# Fitting a helical minibinder to a pyrophosphatase surface

How do we cover a protein surface where greasy side chains lie among charges of both signs? Leucine and phenylalanine benefit from being shielded from water, while lysine, aspartate and glutamate pay a price for burial unless they find a partner. That is the problem at this site, a helical stretch and its neighbouring loops on the inorganic pyrophosphatase of Mycoplasma pneumoniae.

Here is the target: MDKFLIDVTVEIPKSSKIKYEYDRKTSQIRVDRILFGSESYPQNYGFIANTLDWDGDELDCFIFADQAFLPGVVVPTRIVGALEMVDDGELDTKLLGVIDCDPRYKEINSVNDLPKHRVDEIIGFLKTYKLLQKKEVIIKGVQSLEWAKKEYQVCVDLMKQYGKLPKDEFIAKMQKLHPEHYQK

And here is the starting minibinder: GLTKKERDIQRYKYLLAKFAAYMLGKYLYFKKEGDYRNARYWADKRRNFLAAAREQLAEARAQ

Predicted structure:
């Protein structure tokens, strides 16, 4: 099976308690907030350029690696699956991938090849990190590589069709055209 | 009925308990599998989570 290799721009390094965010207006990395208590990102986290997800932002990806990467670097990432989730009533997808160039990850070709604990760390983090906001993220499932490929293509197509719309107009339009993605 | 502050505290306590129970479940799973390193990860995560959450709750009540 051919590998599904995508460039991911890192926003938040593995183990960071700081939620960094890329500011598209200034092309700078900014501090969004400090995470609650002892929460930290269990793996590197970033976005995939030239994609548009249902929440009006780029499609996001966790990058499994032993090392933390600097915010702003681009990491060629071999996608192995996805997390399907609901965050604040909106469908949200996080791709799961591994650093492609590291031989230690050569045998990881699907999400099922990842140790259960590694995936559970991400799920646990996502479910619980918004306690201060009194919010719970619902994890609907861990999805296959084929599901991830389809979702990626959807996000590429959404960017092509609607990428010039302001975020709020995009969401309003999609709520009308595709209400199944915005169920509460 | 409850005030907004009381509802916020009630929801916070509900989520705190729910998230701590999730972490306990992960601890028990890995302990039963004999994976004591990963079981300790979840025990430590739960302990630290509860400590931070209780501190935050005490601060909110003092206001």
């Amino acid at each position: 099976m051919d590998k599904f290799l995508i460039d991911v721009t890192v926003e938040i390094p593995k183990s960071s308690k700081i939620k960094y965010e890329y500011d598209r207006k200034t092309s700078q990395i900014r501090v969004d907030r400090i995470l609650f208590g002892s929460e930290s990102y269990p793996q590197n986290y970033g976005f995939i350029a030239n994609t548009l997800d249902w929440d009006g932002d780029e499609l996001d990806c966790f990058i499994f690696a032993d090392q933390a990467f600097l915010p702003g670097v681009v990491v060629p990432t071999r996608i192995v699956g996805a997390l399907e989730m609901v965050d604040d009533g909106e469908l949200d997808t996080k791709l799961l991938g591994v650093i492609d160039c590291d031989p230690r990850y050569k045998e990881i070709n699907s999400v099922n090849d990842l140790p259960k604990h590694r995936v559970d760390e991400i799920i646990g983090f996502l479910k619980t990190y918004k306690l201060l906001q009194k919010k719970e993220v619902i994890i609907k499932g861990v999805q296959s590589l084929e599901w991830a490929k389809k979702e990626y293509q959807v996000c590429v197509d959404l960017m092509k069709q609607y990428g010039k719309l302001p975020k709020d107009e995009f969401i309003a339009k999609m709520q009308k055209l595709h209400p199944e993605h915005y169920q509460k | 009925g409850l005030t907004k502050k009381e509802r916020d505290i009630q929801r916070y306590k509900y989520l705190l308990a729910k998230f701590a129970a999730y972490m306990l479940g992960k601890y028990l799973y890995f302990k039963k599998e004999g994976d004591y390193r990963n079981a300790r990860y979840w025990a430590d995560k739960r302990r630290n989570f509860l400590a931070a959450a209780r501190e935050q709750l005490a601060e909110a009540r003092a206001q």

Nothing here is measured: structures and effects on binding are all a model's predictions.

The binder meets the target with two helices. It has 63 residues, so any higher number belongs to the target, and I will say so whenever a lower one does. We compare each mutant with the reference, the best design so far, beginning with the starting sequence.

## The target helix around H117 and D120

The first replacement, W42L, makes predicted binding far weaker. In the reference, W42 on the binder's second helix lies against target D120 and E121. With leucine, the model cannot place the binder reliably, so we have no new contacts to read. A reasonable inference is that the broad indole ring supplies a surface that leucine cannot match. We keep the tryptophan.

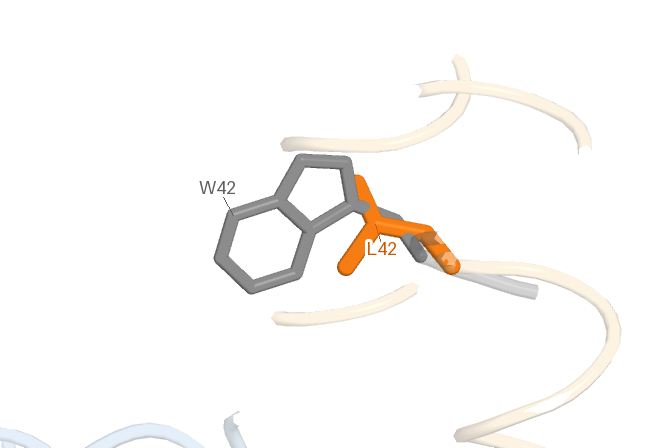
W42L, with the old binder laid onto the new pose, the old side chain gray and the new one orange; target residues, blue in close-ups, are too distant to be drawn here. These views use one predicted model apiece and draw its polar contacts as dashes; the text counts only contacts that most of the models share.

In simulations of the complex, the mutant with N38S and Q56V is predicted to bind more favorably than the reference. Both sit on the second helix. The serine stays against H117 but gives up asparagine's hydrogen bond, while the valine keeps L132 and lets go of target F36. Elsewhere, binder D8 gains a salt bridge to K134, and Y12 a hydrogen bond to the backbone of L132. Smaller side chains may let the binder settle differently, though we cannot credit either alone. Both enter the reference.

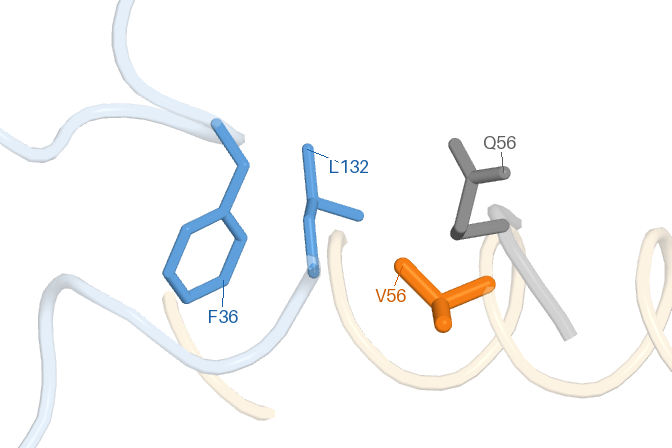
Q56V, shown with target F36 and L132.

Taken on its own, F30Y appears to favor binding in the model. F30, on the first helix, rests against K116 and H117. Tyrosine stays against H117 and adds hydrogen bonds to that residue's backbone and to D120. The likely lesson is that a ring beside polar groups can profit from a hydroxyl that reaches them. Y30 is carried forward.

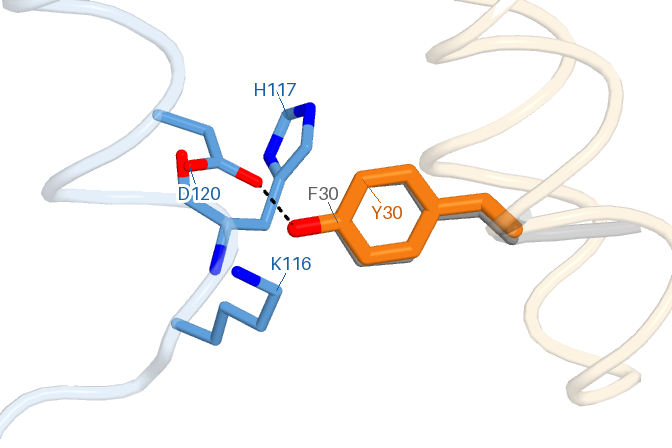
F30Y, shown with target K116, H117 and D120.

## The target stretch from K127 to E136

Here Y12W lowers predicted binding. Y12, on the first helix, lies against L131 and K134 and hydrogen-bonds to the backbone of L132. Tryptophan touches these same residues without the bond, and binder R11, Y22 and V56 each lose some packing. The larger ring may be nudging the binder out of position. We stay with tyrosine.

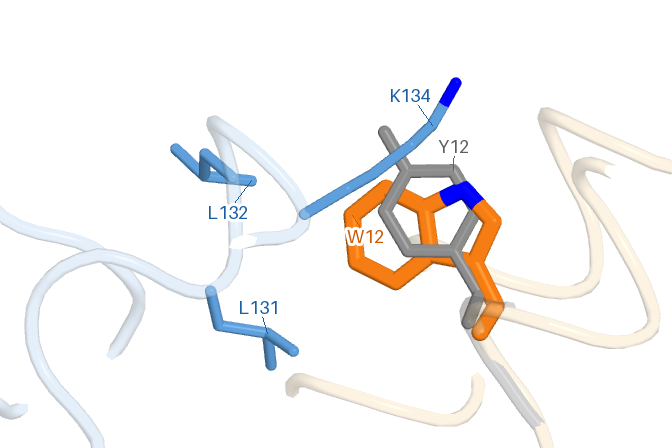
Y12W beside target L131, L132 and K134.

Together, L16V and Y22E, both on the first helix, make modelled binding weaker. Position 16 only grazes L131, before and after. At 22, a ring lying over G124 and K127 gives way to a carboxylate paired with K127, while binder D8 and R11 lose packing against K134. An exposed salt bridge may be poor payment for aromatic packing, although the valine could share the blame. Neither is kept.

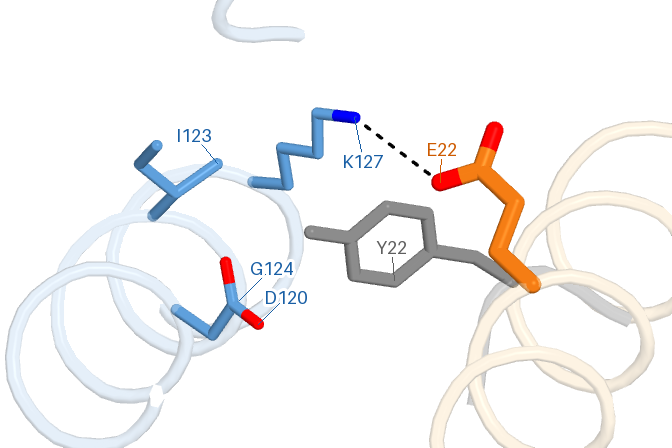
Y22E with target D120, I123, G124 and K127.

The mutant with M23L and A60M is predicted to bind more favorably than the reference. On the first helix, M23 touches T128, whereas leucine finds no lasting partner. Near the end of the second helix, methionine reaches K134, which alanine does not. Binder Y12 also gains a hydrogen bond to the L131 backbone, and N48 gains one to target S38. Methionine plausibly suits the hydrocarbon stem of a lysine, but the gain belongs to the pair, and both go forward.

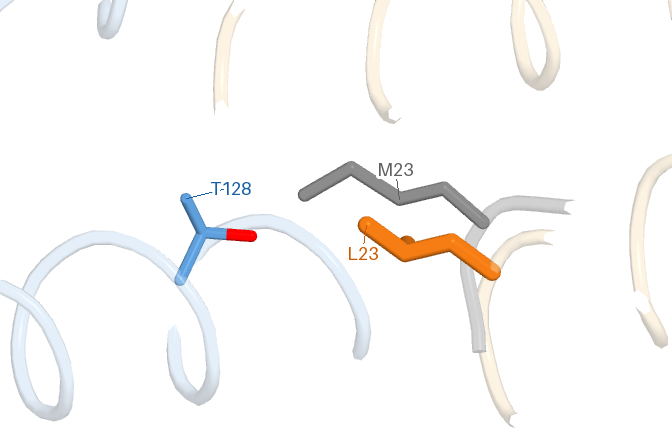
M23L beside target T128.

Taken together, L15K and Y30N probably disfavor binding, though this prediction is uncertain. On the first helix, L15 trades packing against L131 for a lysine salt bridge to E136, and binder K18 loses its own bridge to that glutamate. So one charge pair merely replaces another. Meanwhile the short N30 loses tyrosine's hold on H117 and D120. The reference stands.

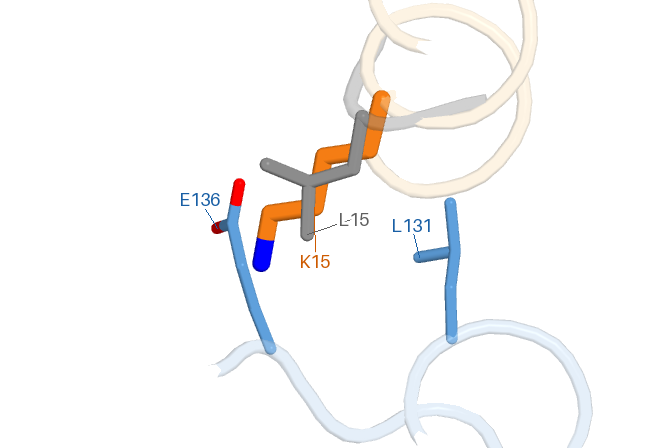
L15K with target L131 and E136.

Here F19A with K45L keeps computed binding about steady. F19, midway along the first helix, covers K127, T128 and L131, which alanine hardly reaches. On the second helix, leucine gives up K45's salt bridge to target E39 and its contact with G124. Why is there so little cost? Binder L23 and F49 now touch T128, so neighbours may be filling in. With no gain, we keep the reference.

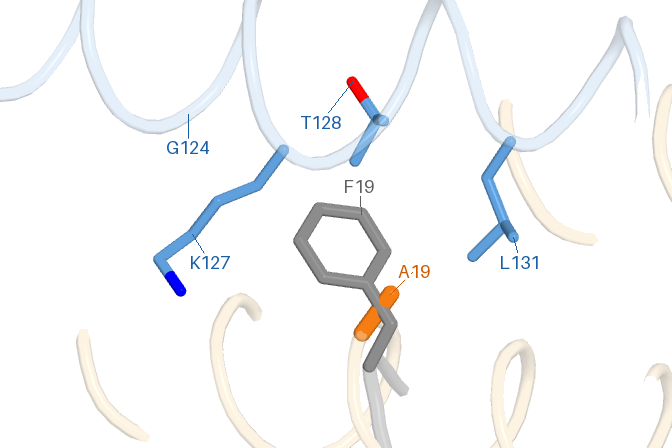
F19A with target G124, K127, T128 and L131.

## The second helix and the target loop from F36 to E39

R11K with A52F makes predicted binding far weaker. Position 11, on the first helix, is marginal either way, brushing E136 as arginine and K134 as lysine. On the second helix, A52 touches L132, and phenylalanine adds target F36. Yet binder Y12 loses its packing against L131 and K134, along with its backbone hydrogen bond. Bulk at 52 may prop the interface open, though it is not tested alone. We take neither replacement.

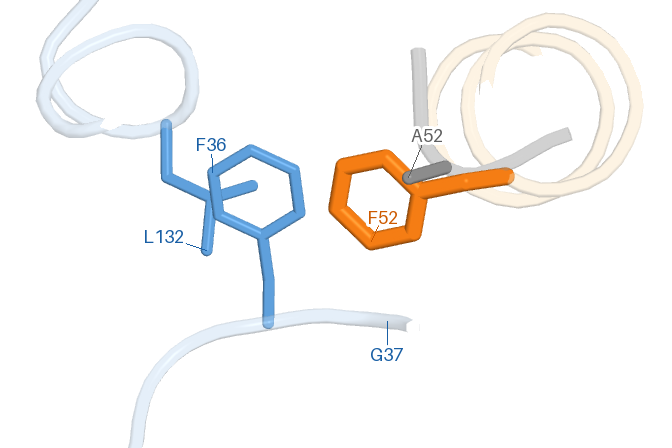
A52F with target F36, G37 and L132.

In simulations, the mutant with N48D and F49M is predicted to bind less favorably than the reference. Aspartate preserves asparagine's hydrogen bond and packing with target S38, but brings a charge that can be costly to shield from water. Next door, F49 lies against L131 and L132, whereas methionine touches T128 instead. Losing a ring against those leucines is a plausible cost too. The reference is unchanged.

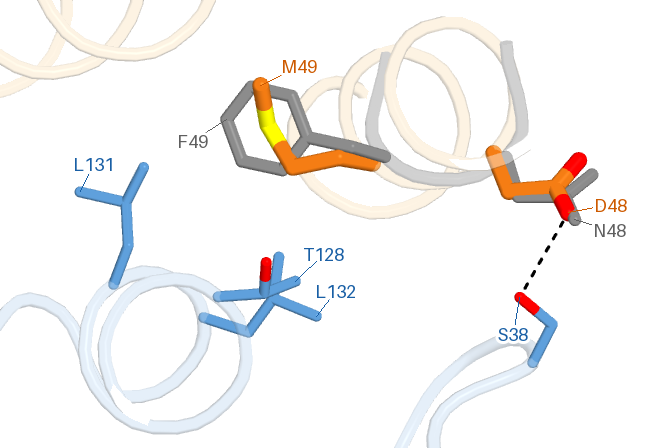
F49M and N48D with target S38, T128, L131 and L132.

Taken as a pair, Y29Q and N48L appear to disfavor binding in the model. Y29, on the first helix, leans on K116, which glutamine scarcely reaches, and neighbouring Y30 loses its bond to the H117 backbone. Leucine at 48 has no polar side-chain group, so the hydrogen bond to target S38 goes as well. A new salt bridge from binder E33 to K116 apparently cannot compensate. We keep neither.

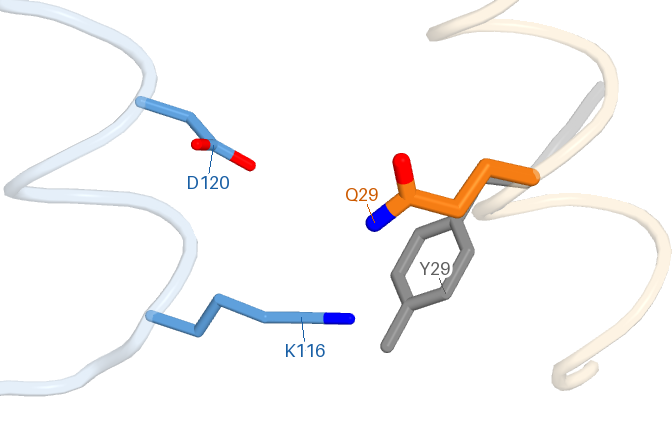
Y29Q beside target K116 and D120.

Here Y41N with V56F lowers predicted binding sharply. These positions lie toward opposite ends of the second helix, where Y41 rests against H117 and E121, and V56 against K134. The mutant has no trustworthy placement, so contacts cannot tell us why. Removing a ring at one end, crowding the other, or both could be responsible. The reference stays.

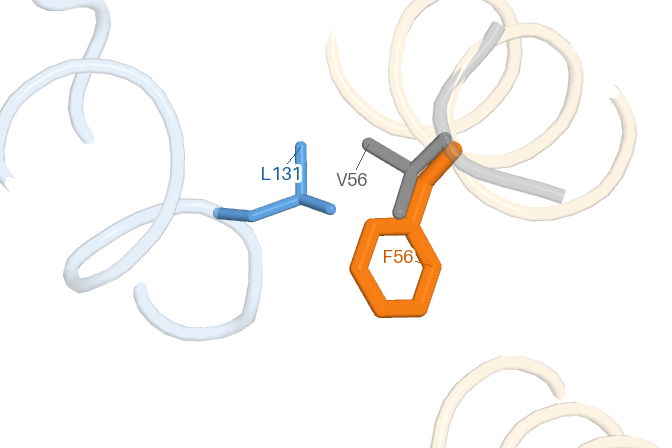
V56F with target L131, the old binder laid onto the new pose.

## Along the target helix, from L132 back to K116

F19Q with Y22R makes modelled binding slightly weaker. Glutamine retains F19's contacts with T128 and L131 but loses K127. Arginine lies against K127 as tyrosine does, but puts a positive charge beside another. New contacts with T128, from binder L23 and K45, may soften the cost. Neither replacement goes forward.

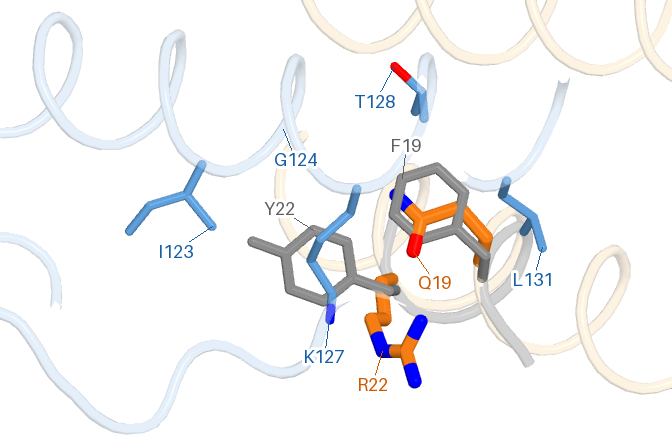
F19Q and Y22R with target I123, G124, K127, T128 and L131.

In complex with the target, the mutant with N48S and F49L is expected to bind less favorably than the reference. Serine still hydrogen-bonds to target S38 but no longer nestles against it. Leucine keeps L131 and loses L132, while binder L15 and L16 both come away from L131. Both new side chains are smaller, and they may leave this patch underfilled. We retain N48 and F49.

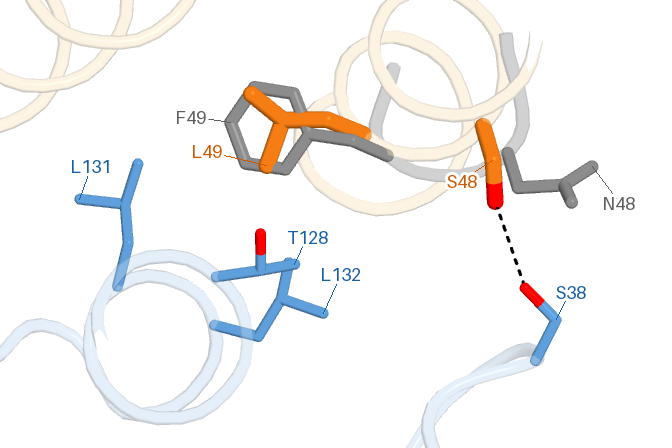
F49L and N48S with target S38, T128, L131 and L132.

Taken together, L16Y and F19L appear to favor binding in the prediction. L16 touches only L131. Tyrosine extends that packing to L132 and hydrogen-bonds to the L131 backbone, while binder Y12 shifts its own bond from there to the backbone of K134. Leucine at 19 preserves the contacts with K127, T128 and L131. Backbone carbonyls are often free at the end of a helix, which could explain why a hydroxyl suits this spot. The effects are not separated, and both replacements join the reference.

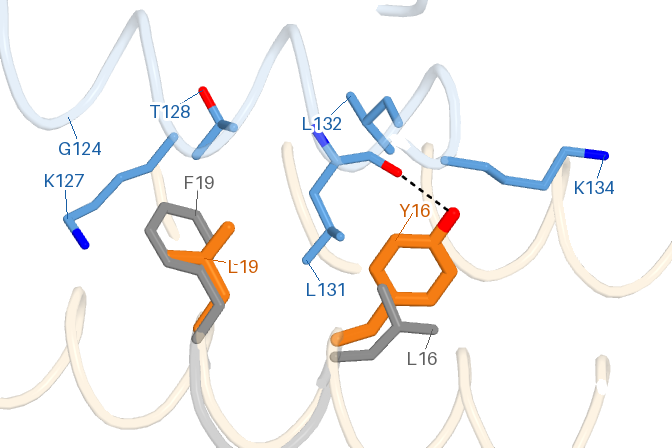
F19L and L16Y with target G124, K127, T128, L131, L132 and K134.

Here Y12F with L19V keeps predicted binding roughly steady. Phenylalanine still lies against L131 and K134, without the backbone bond, and valine holds T128 and L131 but not K127. Binder Y16 loses its backbone bond too, while R11 and K18 gain salt bridges to D88 and E136, respectively. These changes may offset one another, or the fit of the ring at 12 may matter more than its hydroxyl. The reference remains.

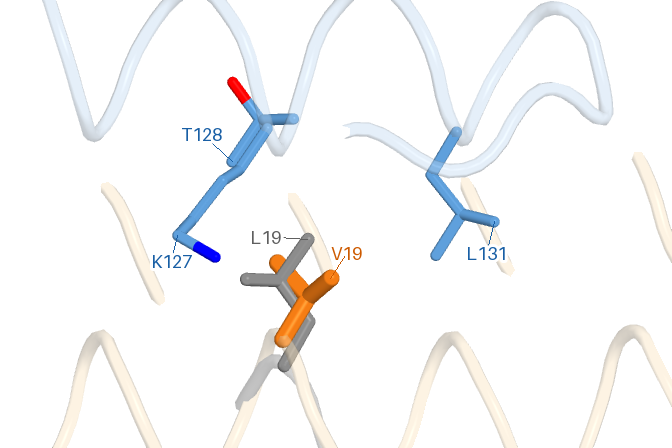
L19V with target K127, T128 and L131.

K26H with Y29Q makes computed binding weaker. K26, on the first helix, forms a salt bridge with D120 despite sitting near the positive K116. Histidine, usually neutral, escapes that repulsion and still touches D120, but loses the bridge. Glutamine gives up Y29's contact with K116, and Y30 again loses its bond to the H117 backbone. Both mutants containing Y29Q fare worse, which is suggestive, though neither isolates it. We keep K26 and Y29.

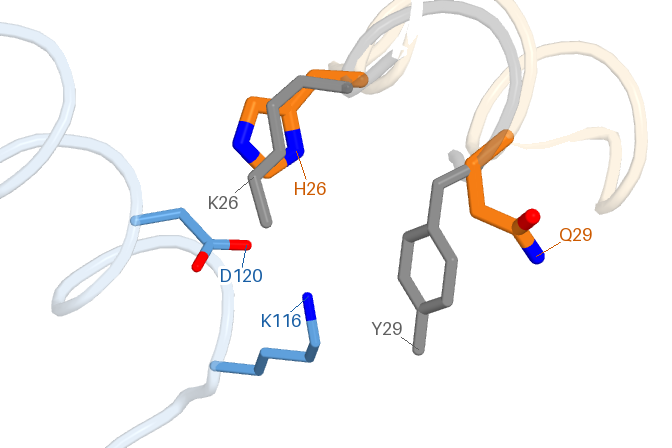
K26H and Y29Q with target K116 and D120.

## The whole interface

The best design of the series carries L16Y, F19L, M23L, F30Y, N38S, Q56V and A60M. It is predicted to bind far better than the start, with a confidently modelled interface.

Its sequence is: GLTKKERDIQRYKYLYAKLAAYLLGKYLYYKKEGDYRSARYWADKRRNFLAAAREVLAEMRAQ

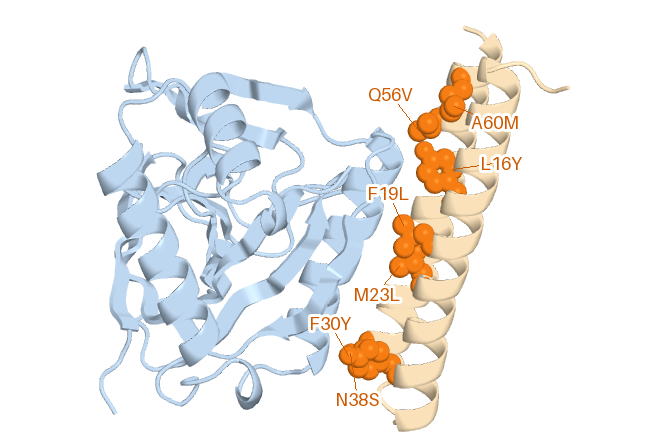
The final complex, with the target pale blue, the binder pale orange and the side chains that differ from the start as orange spheres.

So what does this target want? Around H117, D120 and E121, the predictions favor aromatic side chains that also offer hydrogen bonds. Binder W42 and Y30 have the clearest support, since each position is tested alone. Paired replacements suggest keeping Y29 and Y41 nearby, with K26 to answer the charge of D120.

Around L131, L132 and K134, the predictions favor a tyrosine-sized ring at binder position 12 and, on paired evidence, tyrosine at 16 and phenylalanine at 49. The preferred design also has Y22 against K127, a neutral amide at 48 for target S38, small nonpolar residues at 52 and 56, and methionine reaching out from 60. Position 19 seems to tolerate nonpolar side chains of several sizes.

The predictions argue against leucine at 42, tryptophan at 12 and, less directly, large rings at 52 or 56. They also caution against trading packing for charge at 15 or 22: even on so charged a surface, a new salt bridge need not improve predicted binding.